Mutating a minibinder against a head-tail connector protein

Target, the head-tail connector (possibly one domain of it): MATEIQIAACKAYMRVDGDEDDELIGQLCDAAAGYLSAAGAERGKDGSARAAQYDLALWALTLHYYDHRDAVGTEAPLPLGVRPIITQLKLTRPTQT

Starting minibinder, 82 residues: SDELEKFDDEEDAVAKAIAKVKSKKEALKLVEKLVKKFDKVIAKKKKKNGGKLSKKDKRVLKLFKQNAQSLSFMVEQLFPNQ

The binder began with two helices on the target. Helix 1 placed acidic side chains against the target's stretch from Leu80 to Thr87, while helix 3 ran across target Tyr13, Gln53, Leu56, Ile85, Gln88 and Thr92. All structures and binding effects described here were computed, not measured.

Variant 1. Glu5Tyr, Val60Ala and Gln77Glu were predicted to reduce affinity sharply relative to the starting design. Val60 had rested on target Leu80, which Glu5 only grazed, and Gln77 had hydrogen-bonded to target Arg50 and Thr92. The variant had no reliable pose, so the loss could not be traced to one mutation.

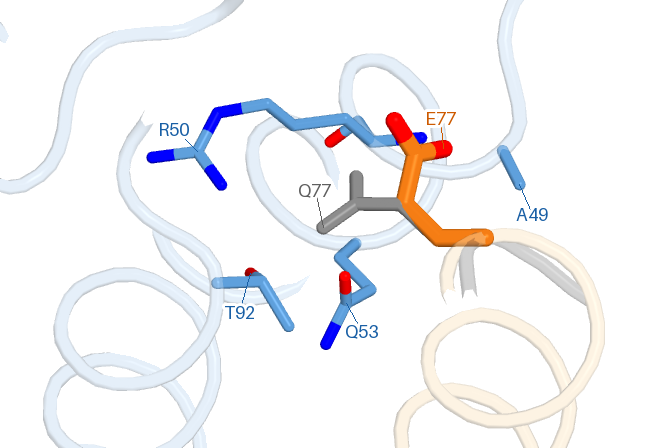
Gln77Glu, overlaid on the earlier pose near target Arg50 and Thr92, with the old side chain gray, the new one orange and target residues blue. Each close-up shows one of several predicted models, with close polar atoms joined by dashes; the text counts only contacts that most of the models share.

Variant 2. Between the starting design and the Glu5Asp, Glu11Arg, Arg59Ala variant, the better predicted binder was the starting design, by far. Glu11 had lain against target Pro84, while Glu5 and Arg59 had only brushed target Leu80 and Asp67. All three mutations touched charged residues, but without a dependable pose the cause stayed open.

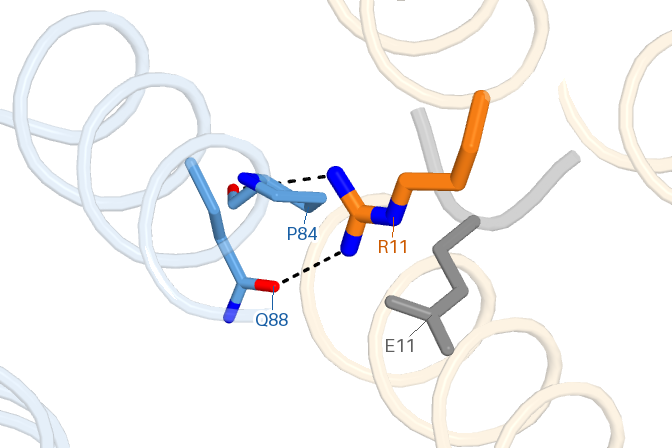
Glu11Arg with target Pro84 and Gln88.

Variant 3. Asp8Glu left the binder's modelled hold on the target tighter. Like aspartate, the glutamate packed on target Leu80 and Pro84 and hydrogen-bonded to the Gly81 backbone, but it also formed a salt bridge with Arg83. Its extra methylene probably supplied the reach, although binder Asp12 lost its hydrogen bond to target Thr87. This became the best design so far.

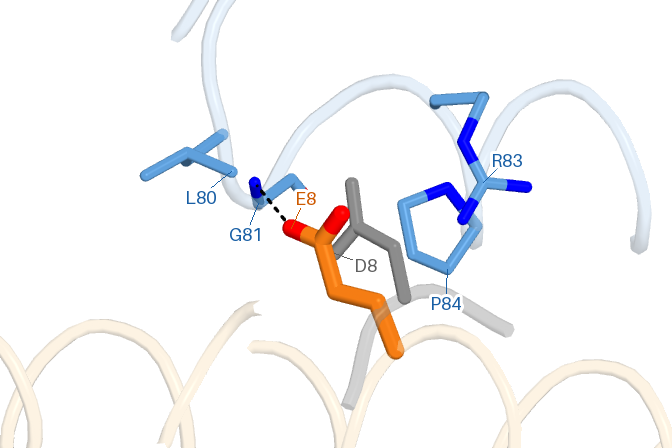
Asp8Glu with target Leu80, Gly81, Arg83 and Pro84.

Variant 4. The computed outcome of Asp12Tyr was a large loss of binding. Asp12 had formed a salt bridge with target Arg83, and the variant could not be placed with confidence. A bulky aromatic ring apparently suited this spot poorly, and Asp12 was retained.

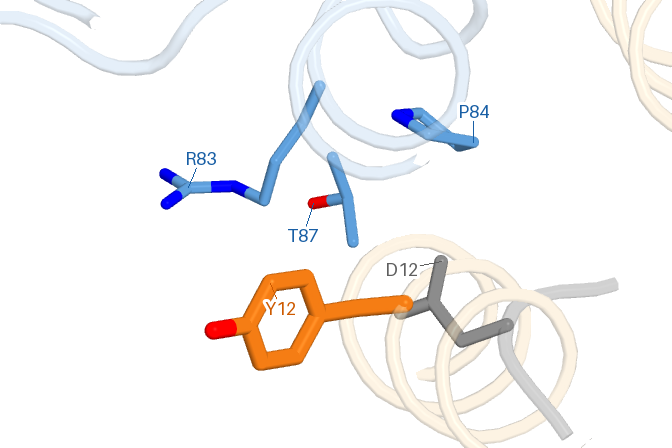
Asp12Tyr with target Arg83, Pro84 and Thr87.

Variant 5. Ala15Val with Lys62Leu was predicted to be favorable. Ala15 had scarcely reached the target, whereas the larger valine packed on target Thr87 and Gln88. Leu62 settled on target Leu56, where lysine had made no lasting contact. The pose shifted, bringing binder Glu8 and Asp12 against target Arg83 and drawing binder Gln66 off target Tyr13. Added nonpolar packing plausibly helped, and both mutations were carried forward.

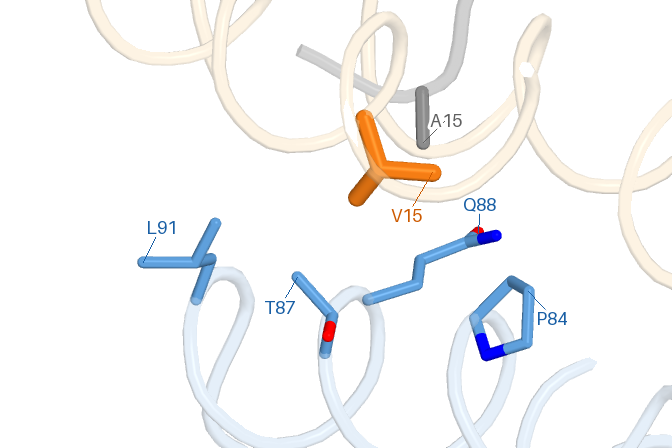
Ala15Val with target Pro84, Thr87, Gln88 and Leu91.

Variant 6. Lys55Leu, Val60Thr and Gln66Thr were predicted to enhance affinity over the best design so far. Leu55 made no stable contact, but it removed a positive charge near target Arg15, which may have relieved repulsion. Thr66 kept glutamine's packing on target Leu56, gave up Gln53 and hydrogen-bonded to Tyr13. Thr60 lost valine's contact with target Leu80. In the shifted pose, binder Arg59 paired with target Asp67 and binder Asp9 parted from target Arg83. All three mutations were kept, their separate contributions unknown.

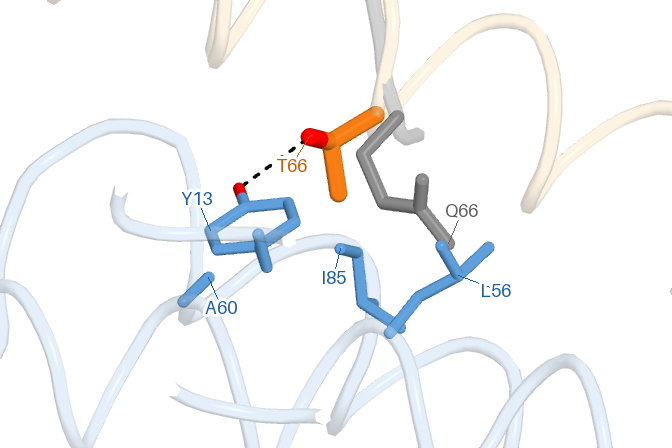
Gln66Thr with target Tyr13, Leu56, Ala60 and Ile85, the old binder overlaid on the new pose.

Variant 7. Set against the Asp57Ala, Gln69Ala, Met74Gln variant, the best design so far remained the better predicted binder. Position 57 stayed off the target. Ala69 lost glutamine's packing on target Leu56, while Gln74 kept methionine's contact with target Gln88 and added Thr92. The pose moved, restoring contacts with target Arg83 but breaking the bonds from binder Glu11 to target Gln88 and from binder Arg59 to target Asp67. This mixed exchange did not clearly explain the loss.

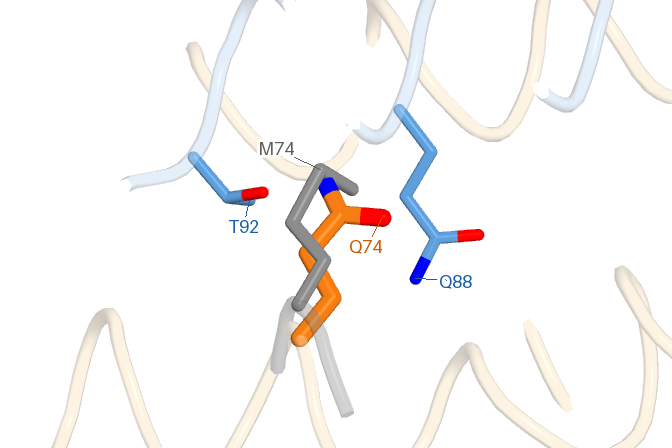
Met74Gln with target Gln88 and Thr92, the old binder overlaid on the new pose.

Variant 8. Glu11Ala, Ser70Gly and Leu78Arg tightened the predicted hold on the target. Ala11 still lay on target Pro84, without glutamate's hydrogen bond to Gln88. Ser70 had bonded to target Gln53 and Gln88 and packed on Ile85; Gly70 had just a backbone bond to Gln88. Arg78 lost leucine's contact with target Thr92. The smaller residues may have let the helices reseat, since binder Glu8, Asp9 and Asp12 all gained contact with target Arg83, although the Arg59 salt bridge was lost. The set was adopted.

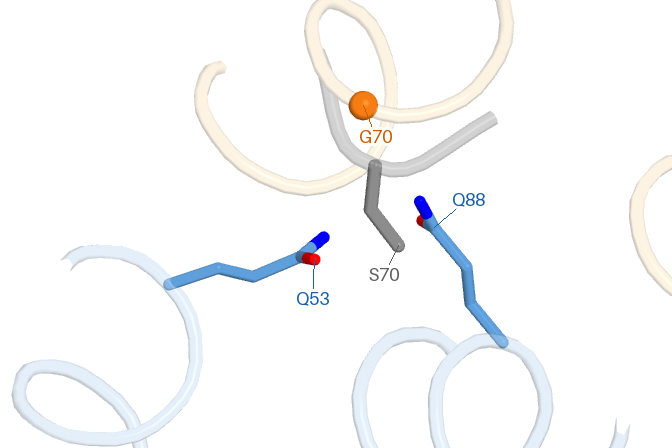
Ser70Gly with target Gln53 and Gln88, the old binder overlaid on the new pose.

Variant 9. Arg59Gln, Leu62Lys and Phe73Leu gave no real change in computed binding and were not adopted. Arg59 had hydrogen-bonded to the backbone of target Tyr13 and Met14 and packed on target Tyr13 and Leu63. Glutamine preserved both interactions with Tyr13, which may have sufficed. Lys62 still lay on target Leu56, presumably through its aliphatic stem, and Leu73 retained only a trace of phenylalanine's contact with target Ala49.

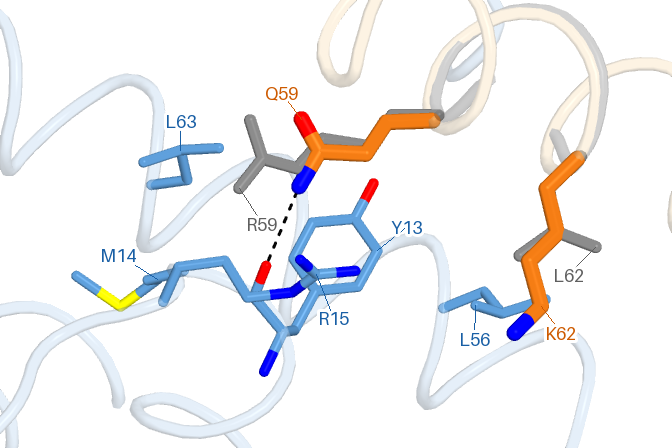
Arg59Gln and Leu62Lys with target Tyr13, Met14, Arg15, Leu56 and Leu63.

Variant 10. Leu4His, Asp12Glu and Phe73Met had essentially no predicted effect, leaving the best design so far in place. Glu12 kept aspartate's salt bridge to target Arg83 and hydrogen bond to Thr87. His4 remained on target Leu80, adding Pro77 and a bond to the Leu78 backbone, and Met73 took over the contact with target Ala49. Binder Glu8 lost its salt bridge, so gains and losses may have cancelled.

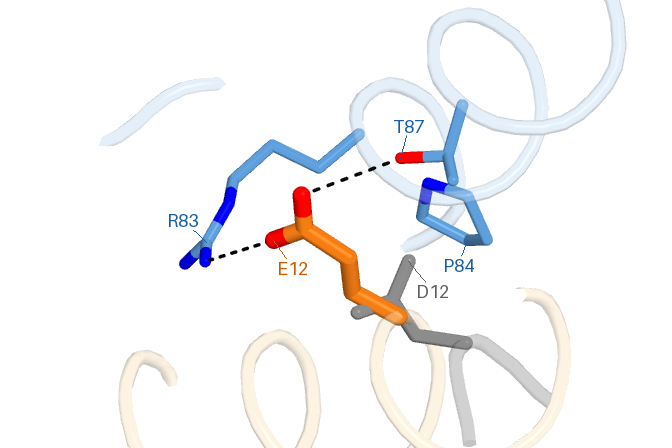
Asp12Glu with target Arg83, Pro84 and Thr87.

Variant 11. Glu8Asp, Ala11Leu and Asp12Thr were predicted to preserve affinity and were not carried forward. In this pose even aspartate at position 8 reached target Arg83, so glutamate's earlier advantage seemed to depend on context. Leu11 covered target Pro84 as alanine had. Thr12 replaced the Arg83 salt bridge with a hydrogen bond, suggesting that a small polar residue could serve there without a charge.

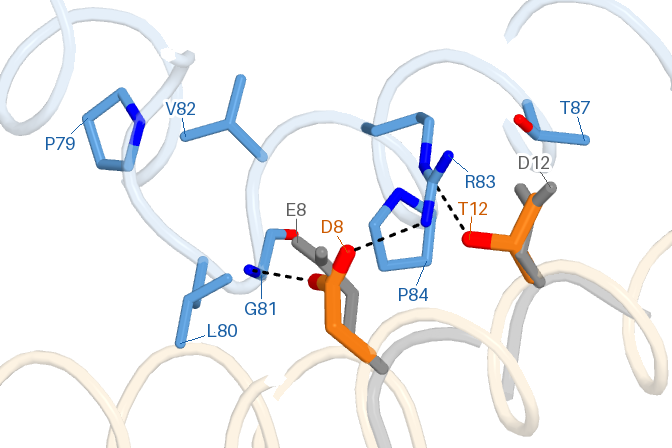
Glu8Asp and Asp12Thr with the target stretch from Pro79 to Pro84, and Thr87.

Variant 12. Of the Leu62Val variant and the best design so far, neither was the better predicted binder. Valine still packed on target Leu56, although binder Leu63 slipped off target Val82. Leucine was retained, but its extra length appeared unnecessary.

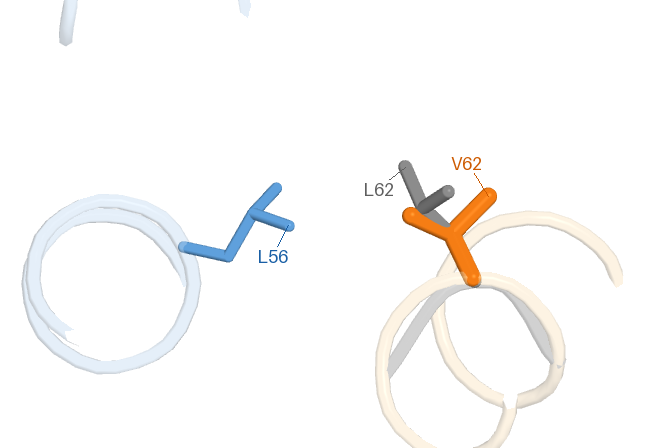
Leu62Val with target Leu56.

Variant 13. Glu5Gln, Lys16Arg and Phe73Ala left the modelled hold about as it was and were set aside. Gln5 drew back from target Leu80. Arg16 packed on target Thr87 as lysine had, while approaching the like-charged target Lys90. Ala73 no longer reached target Ala49, suggesting that the phenyl ring had contributed little.

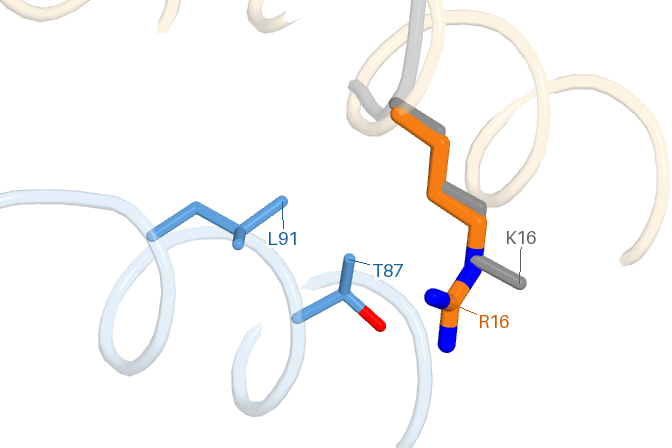
Lys16Arg with target Thr87 and Leu91.

Variant 14. The outcome of Asp12Leu, Leu62Lys and Phe64Ile was a steep loss of predicted binding. Leu12 packed on target Pro84 and Thr87 but could not bond to Arg83 or Thr87. Lys62 stayed on target Leu56, and Ile64 lost phenylalanine's contact with target Gly81. The pose shifted, also costing binder Asp9 its salt bridge. Since Lys62 had been tolerated in variant 9, suspicion fell on the nonpolar residue at 12, though Ile64 could not be excluded.

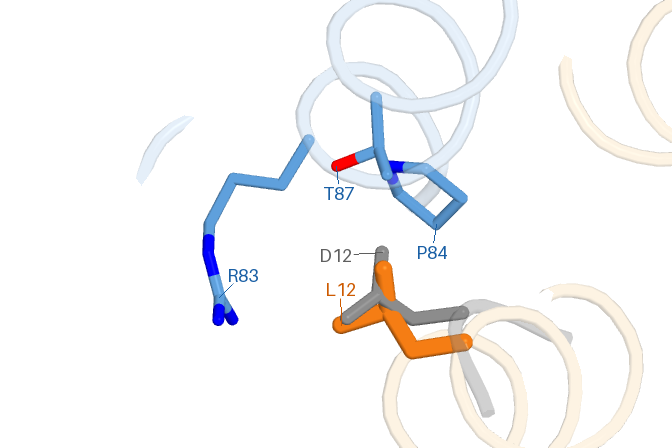
Asp12Leu with target Arg83, Pro84 and Thr87.

Variant 15. Arg59Ala, Ser72Thr and Gln77Glu were unfavorable in the prediction. Ala59 lost the bonds to the backbone of target Tyr13 and Met14 and hardly reached Tyr13 at all. Position 72 stayed clear of the target, and Glu77 reproduced glutamine's contacts with target Thr92 and Arg93. The truncation at 59 was the likeliest cause, although Gln77Glu had also been part of the loss in variant 1.

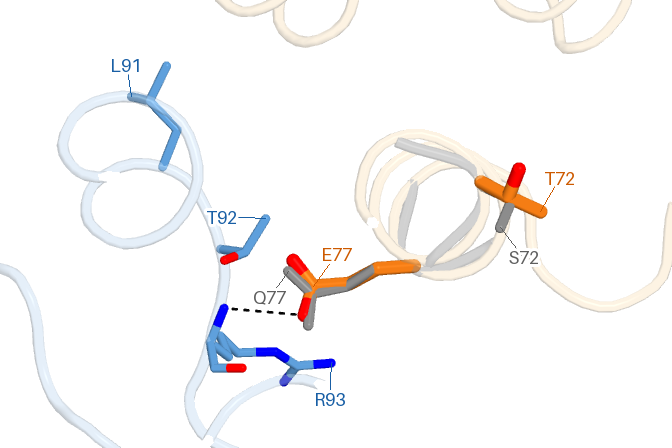
Gln77Glu and Ser72Thr with target Leu91, Thr92 and Arg93.

Variant 16. Ala19Leu with Arg59Leu was predicted to reduce affinity greatly. Leu19 packed on target Leu91, which alanine had only skimmed. Leu59 still lay against target Tyr13, but its side chain could not donate hydrogen bonds to the backbone as arginine and glutamine had. That deficit fitted every substitution at 59, though Leu19 may have shared responsibility, and binder Gln77 also lost its packing on target Thr92.

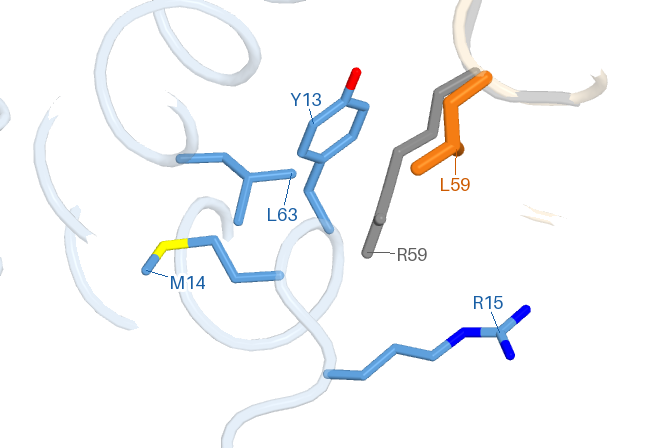
Arg59Leu with target Tyr13, Met14, Arg15 and Leu63.

Variant 17. The Leu55Ile, Leu62Ala, Phe73Val variant and the best design so far were about equal in predicted binding, so the latter stood. Ile55 packed on target Arg15 as leucine had. Ala62 almost lost target Leu56, and Val73 left target Ala49. The tolerance at 62 hinted that Val15 had mattered more in variant 5, although that mutation was never tested alone.

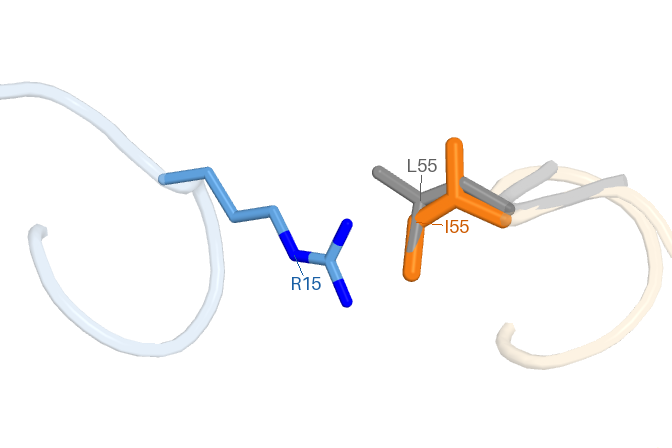
Leu55Ile with target Arg15.

Variant 18. Leu4Met, Leu55Phe and Leu71Glu made the modelled hold much looser. Met4 and Phe55 kept the contacts with target Leu80 and Arg15, respectively. Glu71 packed on target Gln88, which leucine had only brushed, and binder Glu8 lost its packing and salt bridge with target Arg83. A charge at 71 or a ring at 55 may have been poorly accommodated, but the contacts did not account for so large a loss.

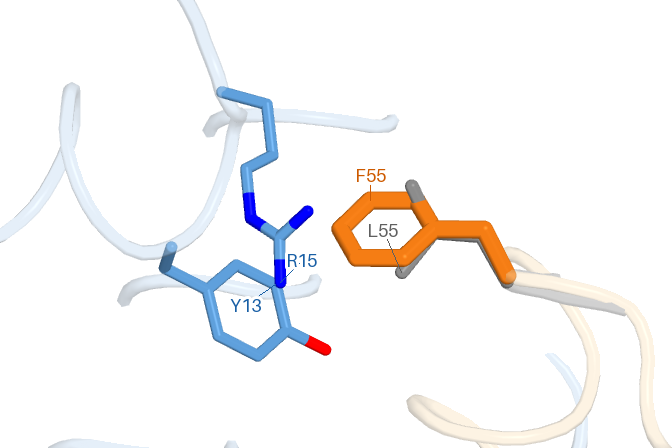
Leu55Phe with target Tyr13 and Arg15.

The best design overall was variant 8, which carried Asp8Glu, Glu11Ala, Ala15Val, Lys55Leu, Val60Thr, Lys62Leu, Gln66Thr, Ser70Gly and Leu78Arg. It was predicted to bind far better than the starting design, with a confidently modelled interface.

Final sequence: SDELEKFEDEADAVVKAIAKVKSKKEALKLVEKLVKKFDKVIAKKKKKNGGKLSLKDKRTLLLFKTNAQGLSFMVEQRFPNQ

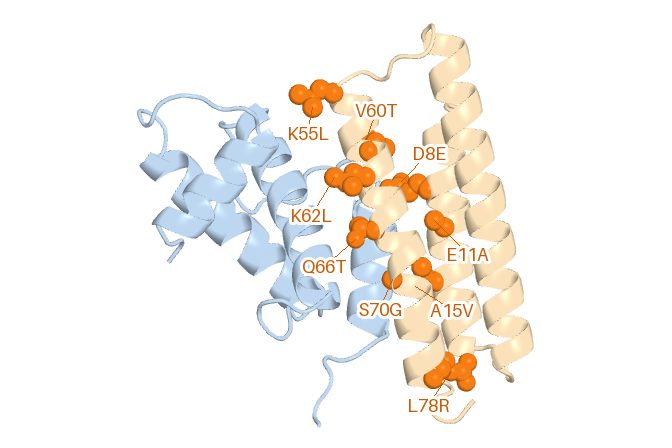
The whole final complex, with the target pale blue, the binder pale orange and side chains that differ from the start as orange spheres.

On helix 1, the predictions favored an acidic cluster at binder positions 8, 9 and 12 around target Arg83. Glutamate at 8 did as well as aspartate or better. Position 12 appeared to need a compact hydrogen-bonding side chain, with Asp, Glu or Thr all serving. Nonpolar residues fitted alongside: Leu4 on target Leu80, Ala11 on target Pro84, and Val15 on target Thr87 and Gln88.

On helix 3, they favored a hydrogen-bond donor at 59, Arg or Gln, reaching the backbone of target Tyr13, and an aliphatic residue at 55 beside target Arg15. Binder Leu63 and Thr66 covered the hydrophobic patch around target Leu56 and Ile85, while binder Asn67 and Gly70 bonded to target Gln88, and Met74 and Gln77 lay on target Thr92. These were features of the best model, none tested alone. Positions 62 and 73 accepted varied side chains.

The clearest thing to avoid, by these predictions, was tyrosine at 12. Leucine at 12, alanine or leucine at 59, and lysine at 55 near target Arg15 also appeared unfavorable, though each was changed only alongside other mutations.